The target is a Dabb family protein from Aquirufa. The site on it combines a helical stretch with a neighboring strand, offering hydrophobic side chains alongside acidic and polar ones.

Target sequence: MIYHSVFLTFKPDLSGFQQDHFFAEAMKLAQIPGVQEFECLREISPKNNFQYGLIMQFENKDIYQAYTNHPLHVWFVENVWIPSVADFQEIDYLKMS

The binder is a 94-residue minibinder with this starting sequence: GDREIRRELAAVMRKMASLIERGNTQGSSKADFLIKQLRRLIAKAEGGEGEAEDLIRIAIDIIHAYRKDVRDEEDLEALRRWERELRRLLRRAQ

Predicted starting complex, target first:
Amino acid sequence: MIYHSVFLTFKPDLSGFQQDHFFAEAMKLAQIPGVQEFECLREISPKNNFQYGLIMQFENKDIYQAYTNHPLHVWFVENVWIPSVADFQEIDYLKMS
Amino acid sequence: GDREIRRELAAVMRKMASLIERGNTQGSSKADFLIKQLRRLIAKAEGGEGEAEDLIRIAIDIIHAYRKDVRDEEDLEALRRWERELRRLLRRAQ
């Protein structure tokens, strides 16, 4: 099981409406085959620069690769993510035990 | 024509990718991501995939995303020149 996490901050001039649109489109990524436990999360710690997180799981690397190349994911990246996100950090995990 | 616009677009995106790659001395996730997206867009442009207008708009958005991280004045000027060229291409594609 691969745990895929992305932590992000929006561009400073992104409106509340545009932020709502971002999450509405991000929720559609959960429909891509093999995506499990998809969550949009709000960062609550004052220690970090990122404001939000997207987390999901994939059974294996092949399923993760198919997600990355899926037309819905490619469209979301090009039309929603790139115009909206100022900064982000991707962290992928395997369970140690 | 469309083929010439796509050729010019790919050339600008290659310059963008080279600039980001040179600035990525510490292996930034953002820089790696933007380089990957540029390579994908270059392949689409040269392969005739997607609308040229849409590819140009994404390239402009990549400039806007990256320029916030740039401090070098010559790099900022290059990004401005490439944005102007991309906007000229966009008008030709419309």

At the outset, the binder's second and third helices face the site, meeting target residues that include the hydrophobic Val77, Trp81, Ile82 and Phe88 and the acidic Glu78. Each mutant carries one substitution in the binder and is compared with the parent, the best design so far. All structures and effects on binding are computed, and none has been tested by experiment.

What happens when Leu41, in the second helix, changes to His?

Result: Predicted affinity decreases. Leu41 only grazes target Glu78. Histidine rests against it more fully, but binder Ile58 loses its own contact with that glutamate, and binder Asp69 ends up near the like-charged target Asp87. The new contact seems to cost more than it brings.

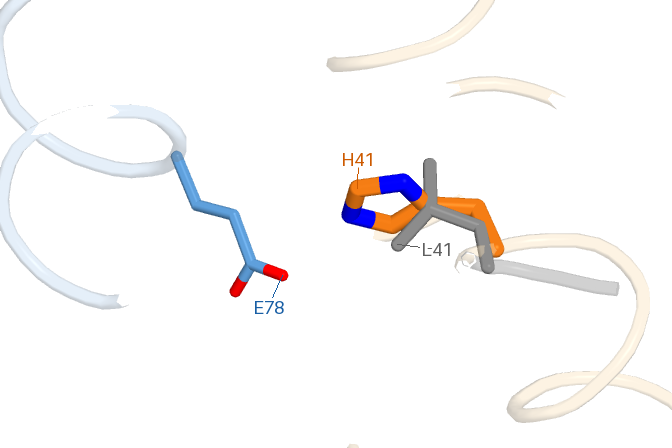
Leu41 to His, with the old side chain in gray, the new one in orange and target Glu78 in blue. Dashes in these pictures mark polar contacts in a single prediction; the description keeps to bonds found in a majority of the models.

How does Asp61 to Tyr, in the third helix, fare?

Result: The mutant ranks worse. Asp61 lies at the fringe of target Lys11, Ile82 and Pro83. The tyrosine version cannot be placed reliably on the target, so it is unclear whether the added bulk or the lost charge is responsible.

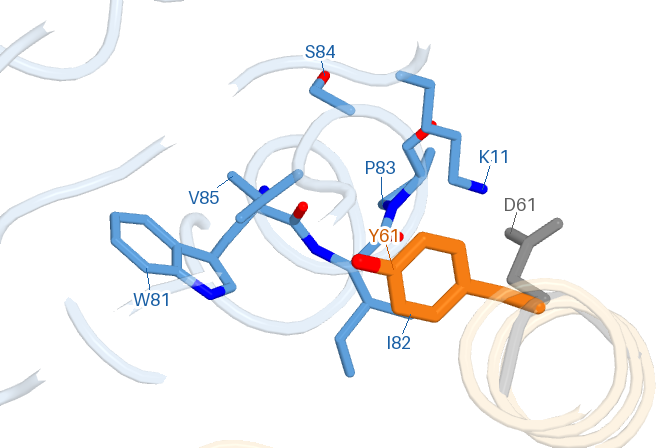
Asp61 to Tyr, laid onto the parent's pose, with target Lys11, Ile82 and Pro83.

What does Lys44 to Tyr do in the second helix?

Result: Computed binding goes down sharply. Lys44 forms a salt bridge with target Glu78, a pairing of opposite charges that neutral tyrosine cannot reproduce. The mutant has no dependable bound structure, but losing that bridge is a likely cause.

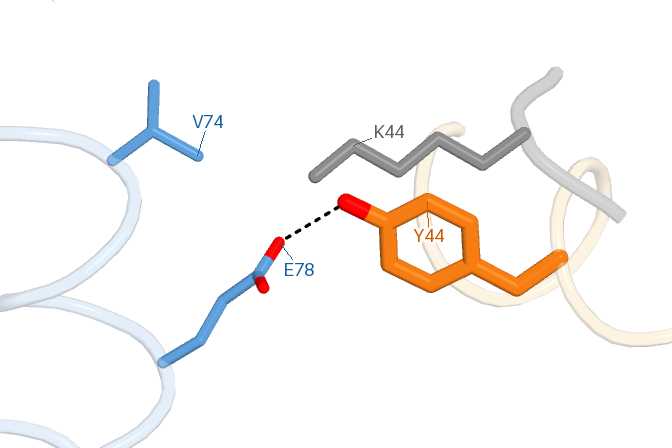
Lys44 to Tyr beside target Val74 and Glu78.

And Gln37 to Tyr, on the same helix?

Result: Predicted affinity is essentially unchanged, and the parent stays. Glutamine lies against target Val77 and Ile82, while tyrosine keeps both and also reaches Val74 and Glu78. Touching more of the target does not by itself improve a design.

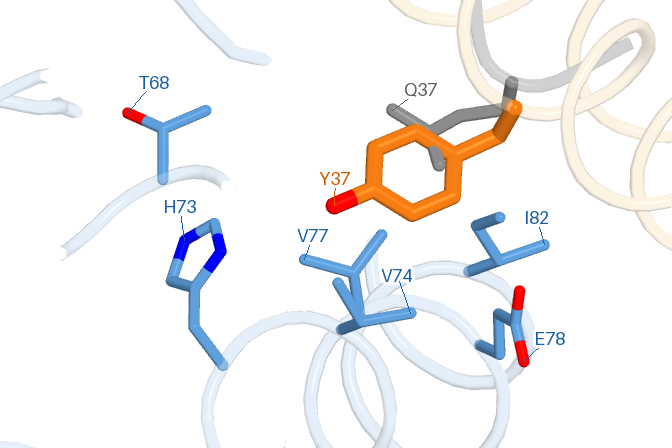
Gln37 to Tyr among target Val74, Val77, Glu78 and Ile82.

What if Lys44 changes to Leu, a nonpolar side chain with no ring?

Result: The modelled interaction gets much weaker, and the binder's placement becomes uncertain. Leucine, like tyrosine, cannot form the salt bridge to target Glu78. That such different shapes both fare badly suggests that the positive charge matters.

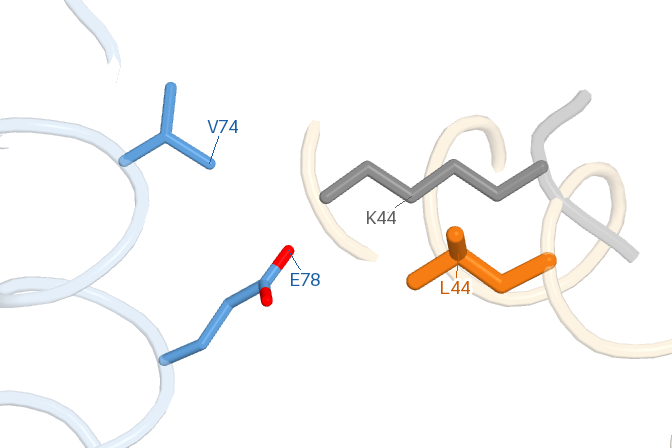
Lys44 to Leu with target Val74 and Glu78.

How does the second helix take Arg40 to Tyr?

Result: This mutant ranks far worse. Arg40 donates a hydrogen bond to target Asn69 and leans on Val74. No trustworthy complex emerges with tyrosine, whose rigid ring may fit poorly where the flexible arginine lies.

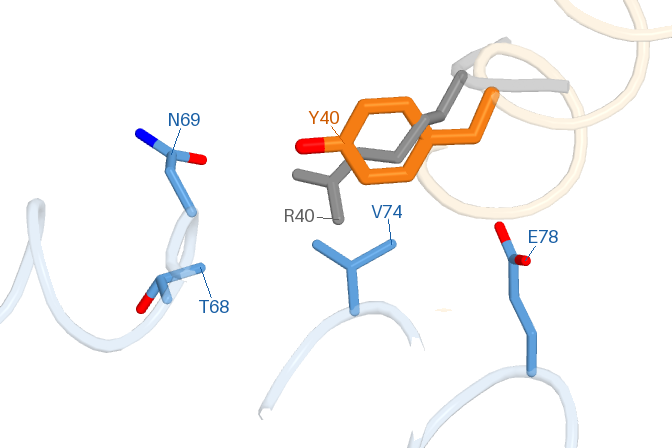
Arg40 to Tyr near target Thr68, Asn69, Val74 and Glu78.

What about Arg40 to Phe, the same ring without its hydroxyl?

Result: Predicted binding is weaker, though the drop is smaller than with tyrosine. Phenylalanine's side chain cannot replace the hydrogen bond to target Asn69, and the binding mode is again unresolved. Neither ring appears to suit this position.

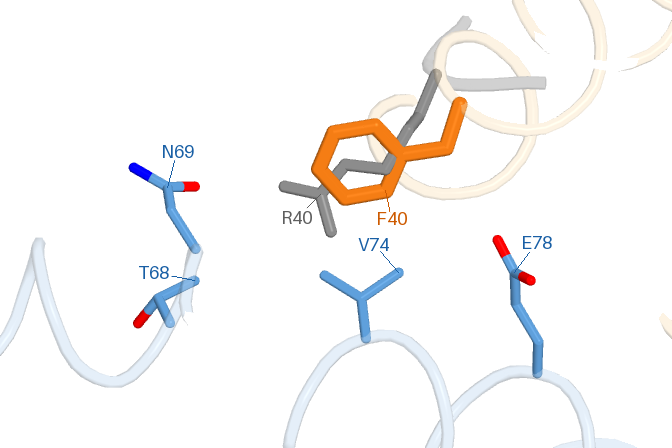
Arg40 to Phe alongside target Asn69 and Val74.

Where does Gln37 to Phe leave the design?

Result: Predicted affinity decreases steeply. The parent's contacts with target Val77 and Ile82 give way to an arrangement too uncertain to read. Since glutamine and tyrosine are both tolerated, a polar group at the tip of this side chain may be important.

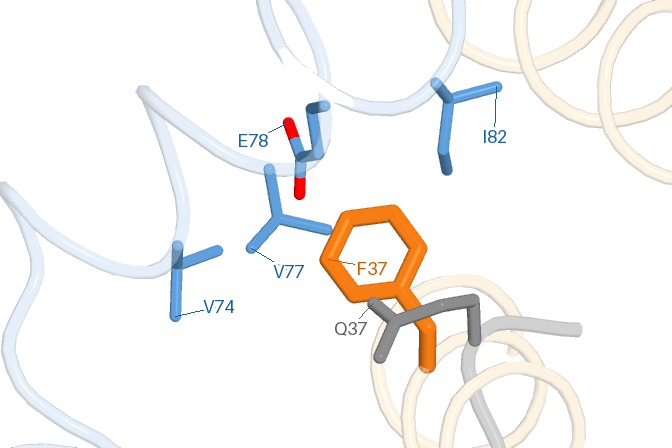
Gln37 to Phe with target Val74, Val77, Glu78 and Ile82.

What comes of changing Arg40 to Ser, a small polar residue?

Result: The mutant ranks about the same and is not carried forward. Serine gives up the contacts with target Asn69 and Val74 and only brushes Glu78. Arginine's hydrogen bond therefore looks dispensable, and the rings probably suffer from their own bulk or hydrophobicity.

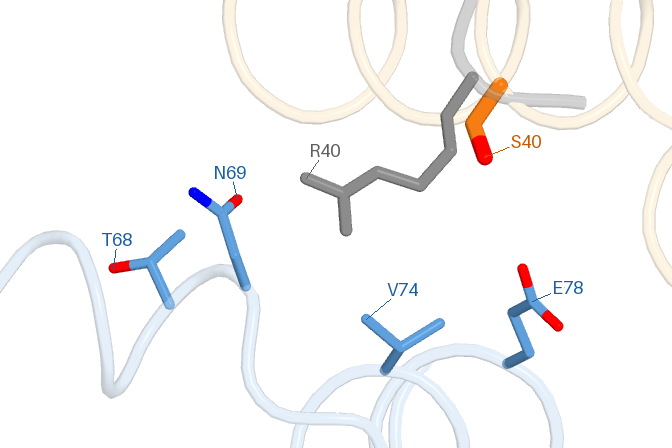
Arg40 to Ser near target Asn69, Val74 and Glu78.

What does adding a hydroxyl, with Phe33 to Tyr, do in the second helix?

Result: Computed binding goes down a long way. Phe33 nestles among target Val77, Trp81, Ile82 and Phe88, the hydrophobic center of the site. The mutant's contacts cannot be assigned, but burying a hydroxyl there without a hydrogen-bond partner would plausibly be costly.

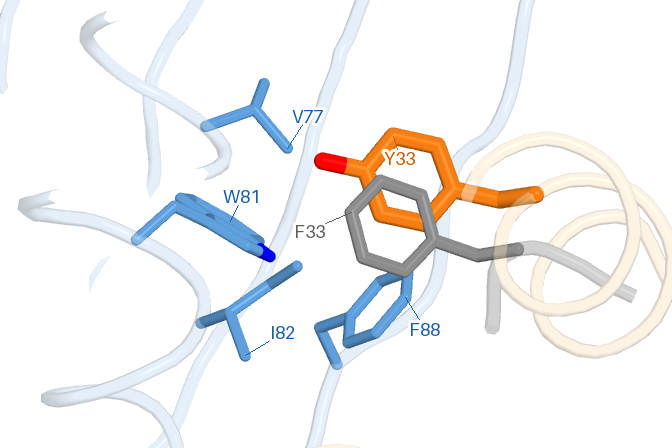
Phe33 to Tyr amid target Val77, Trp81, Ile82 and Phe88.

How does Phe33 to Asn compare with the parent?

Result: It also ranks far worse, with no well-defined position on the target. A short polar amide is probably a poor substitute for a ring that spans target Val77, Trp81, Ile82 and Phe88. Both substitutions suggest that this patch disfavors polar groups.

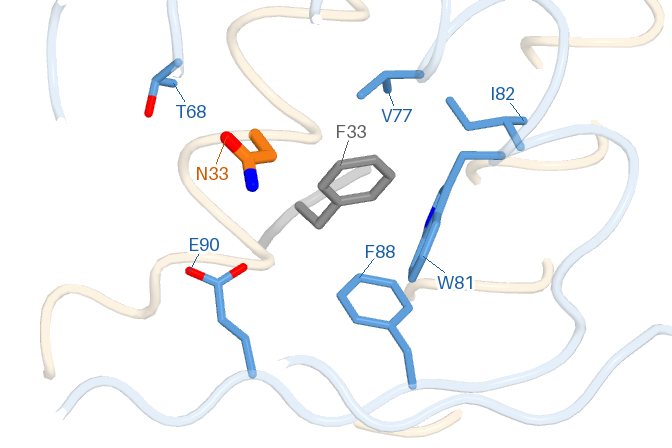
Phe33 to Asn with target Val77, Trp81, Ile82, Phe88 and Glu90.

What happens in the third helix with Asp54 to His?

Result: Predicted affinity increases, and this mutant becomes the parent. Asp54 has no consistent contact with the target, whereas histidine makes a hydrogen bond to target Asn79. Removing a negative charge from the neighborhood of target Glu78 may also help.

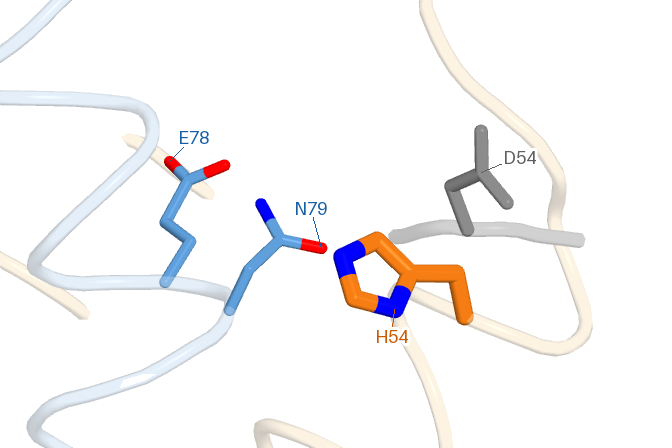
Asp54 to His beside target Glu78 and Asn79.

With His54 in place, what does Ala65 to Met do farther along that helix?

Result: The modelled interaction gets much stronger, and Met65 is carried forward. Alanine hardly reaches target Ala86, while the longer methionine settles against Val85 and Phe88. The added hydrophobic packing apparently outweighs any repulsion from binder Asp69, which now sits near target Asp87.

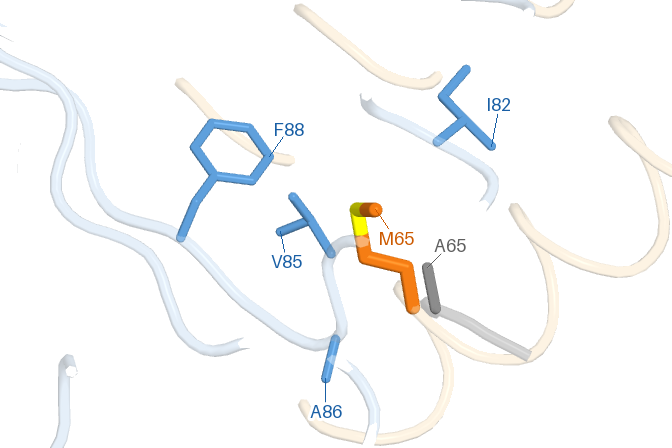
Ala65 to Met with target Ile82, Val85, Ala86 and Phe88.

How does this parent respond to Lys30 to Gln, in the second helix?

Result: Predicted binding is weaker. Here Lys30 makes a salt bridge with target Asp87 and lies along Phe88. Glutamine keeps that packing and forms hydrogen bonds to target Asp87 and the Phe88 backbone, and binder Asp69 is no longer close to Asp87. Even together, these changes seem not to make up for the lost charge pair.

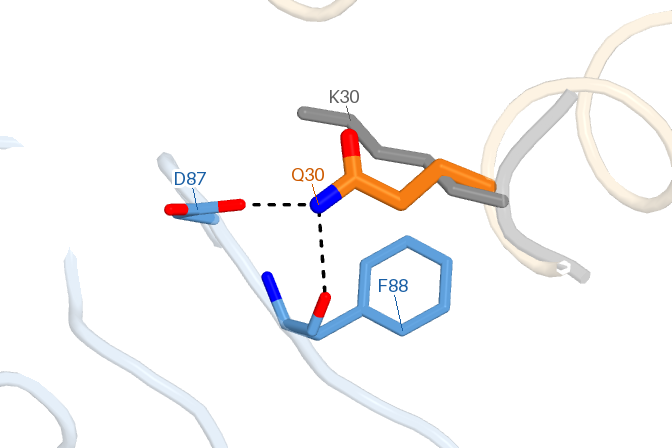
Lys30 to Gln next to target Asp87 and Phe88.

What if Met65 changes to Phe?

Result: Computed binding goes down markedly. The ring retains target Val85 and Phe88 and adds Ile82 and Ala86, while binder Asp69 no longer sits near target Asp87. These contacts do not explain the loss. Perhaps flexible methionine fits the surface in a way that a rigid ring cannot.

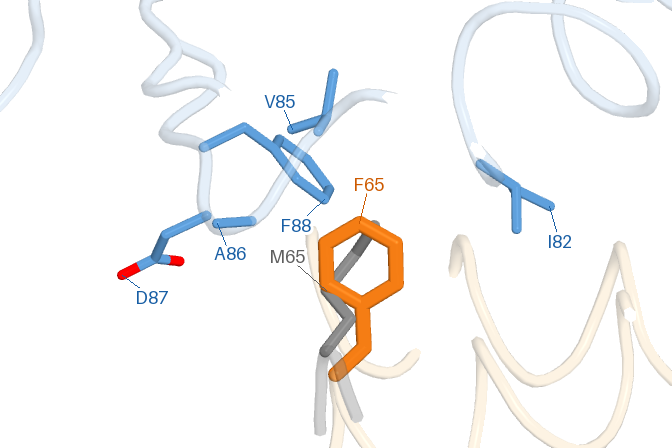
Met65 to Phe among target Ile82, Val85, Ala86, Asp87 and Phe88.

What follows from Ile58 to Leu, a swap of isomers in the third helix?

Result: The mutant ranks better and takes over as parent. Leucine keeps the contacts with target Glu78 and Ile82 and adds Pro83, while binder His54 gains a hydrogen bond to the target's Glu78 backbone. Moving the side chain's branch point may let this part of the helix sit more snugly.

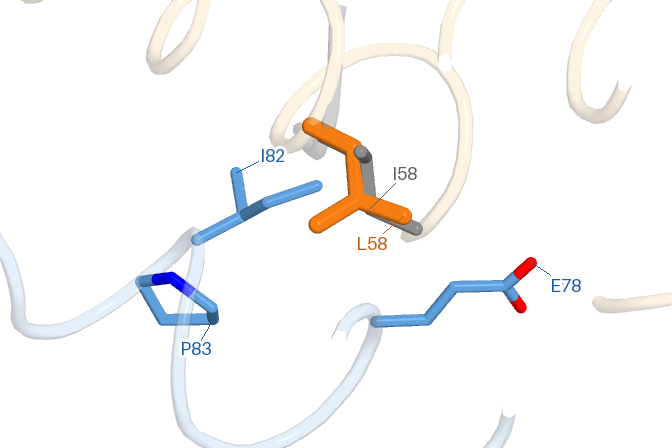
Ile58 to Leu with target Glu78, Ile82 and Pro83.

One turn along, how does Asp61 to Ile fare?

Result: Predicted affinity decreases greatly. In this parent, Asp61 forms a salt bridge with target Lys11 and touches Ile82, and isoleucine keeps only the latter contact. Binder Met65 also trades target Phe88 for Ile82, and binder Gln37 loses target Ile82. Along with the earlier tyrosine, this suggests a preference for a small acidic residue.

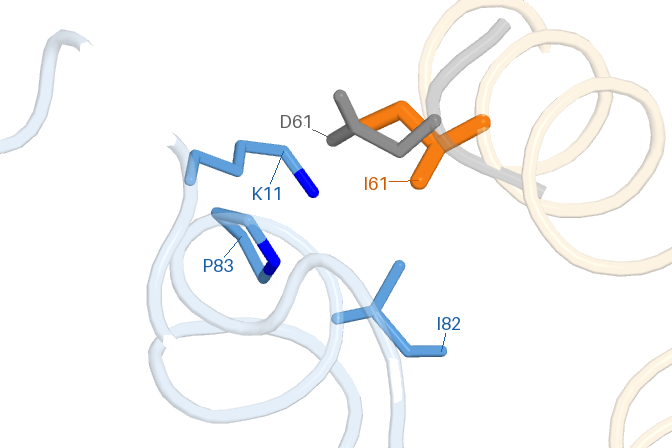
Asp61 to Ile near target Lys11, Ile82 and Pro83.

What is the effect of Phe33 to Ala?

Result: The modelled interaction gets weaker. The parent's ring meets target Val77, Trp81 and Phe88, but alanine reaches only Phe88. Binder Gln37 loses target Ile82, while binder Leu34 and Met65 pick up target Phe88 and Ile82, respectively, perhaps cushioning the loss. The drop is milder than with tyrosine or asparagine, although those mutants come from a different parent.

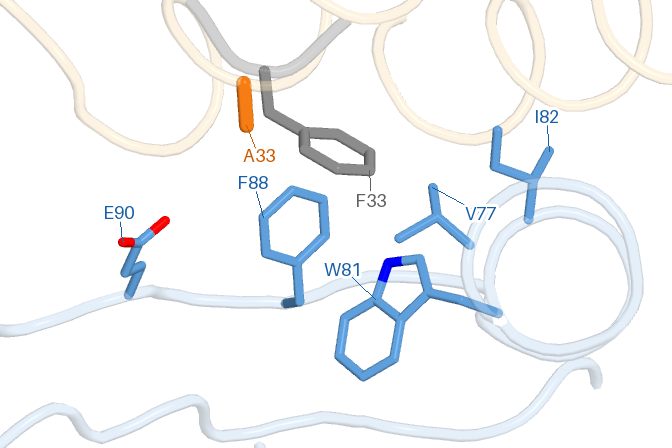
Phe33 to Ala with target Val77, Trp81, Ile82 and Phe88.

What does a positive charge do in the third helix, with Leu58 to Lys?

Result: Predicted binding is far weaker. Leucine rests on target Glu78, Ile82 and Pro83, whereas lysine holds only Ile82 and forms no salt bridge with the glutamate. Binder His54 also loses its hydrogen bonds to target Glu78 and Asn79. Nonpolar packing at position 58 appears to support those neighboring polar contacts.

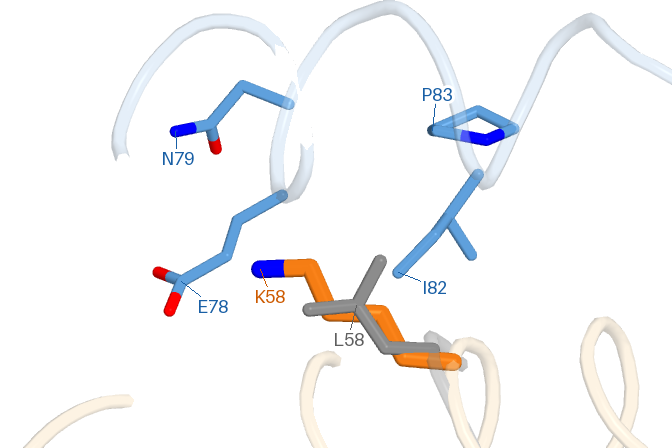
Leu58 to Lys beside target Glu78, Asn79, Ile82 and Pro83.

The best design overall combines Asp54 to His, Ile58 to Leu and Ala65 to Met. It ranks far better than the start, and its interface is predicted with confidence.

Final sequence: GDREIRRELAAVMRKMASLIERGNTQGSSKADFLIKQLRRLIAKAEGGEGEAEHLIRLAIDIIHMYRKDVRDEEDLEALRRWERELRRLLRRAQ

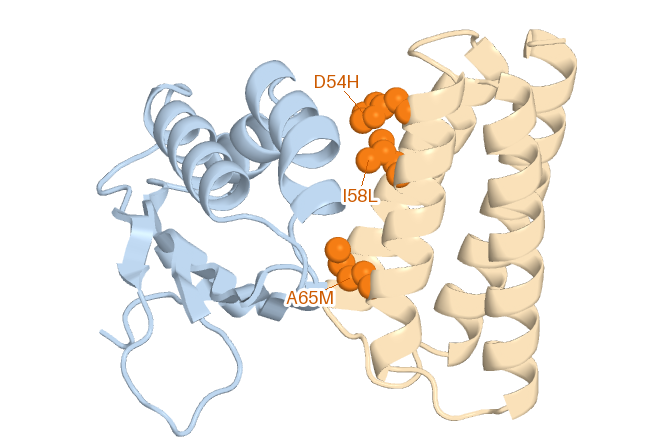
The whole final complex, with the target in pale blue, the binder in pale orange and the side chains that differ from the start as orange spheres.

Against this target, the predictions favor a hydrophobic center with closely matched shapes. On the binder, that means Phe33 against target Val77, Trp81 and Phe88, Leu58 against target Glu78, Ile82 and Pro83, and a long, flexible Met65 reaching target Phe88. Around that center they favor complementary charges, with binder Lys30, Lys44 and Asp61 pairing with target Asp87, Glu78 and Lys11, respectively. Binder His54 adds hydrogen bonds to target Asn79 and the Glu78 backbone.

There is some latitude at binder position 37, where tyrosine does about as well as glutamine, and at 40, where serine can stand in for arginine. The predictions argue against removing the salt bridges, making position 33 polar or small, and placing histidine at 41 or lysine at 58. They also disfavor phenylalanine at 37, 40 or 65 and tyrosine at 40, so a side chain is best chosen for its fit and chemistry rather than for how much of the target it can touch.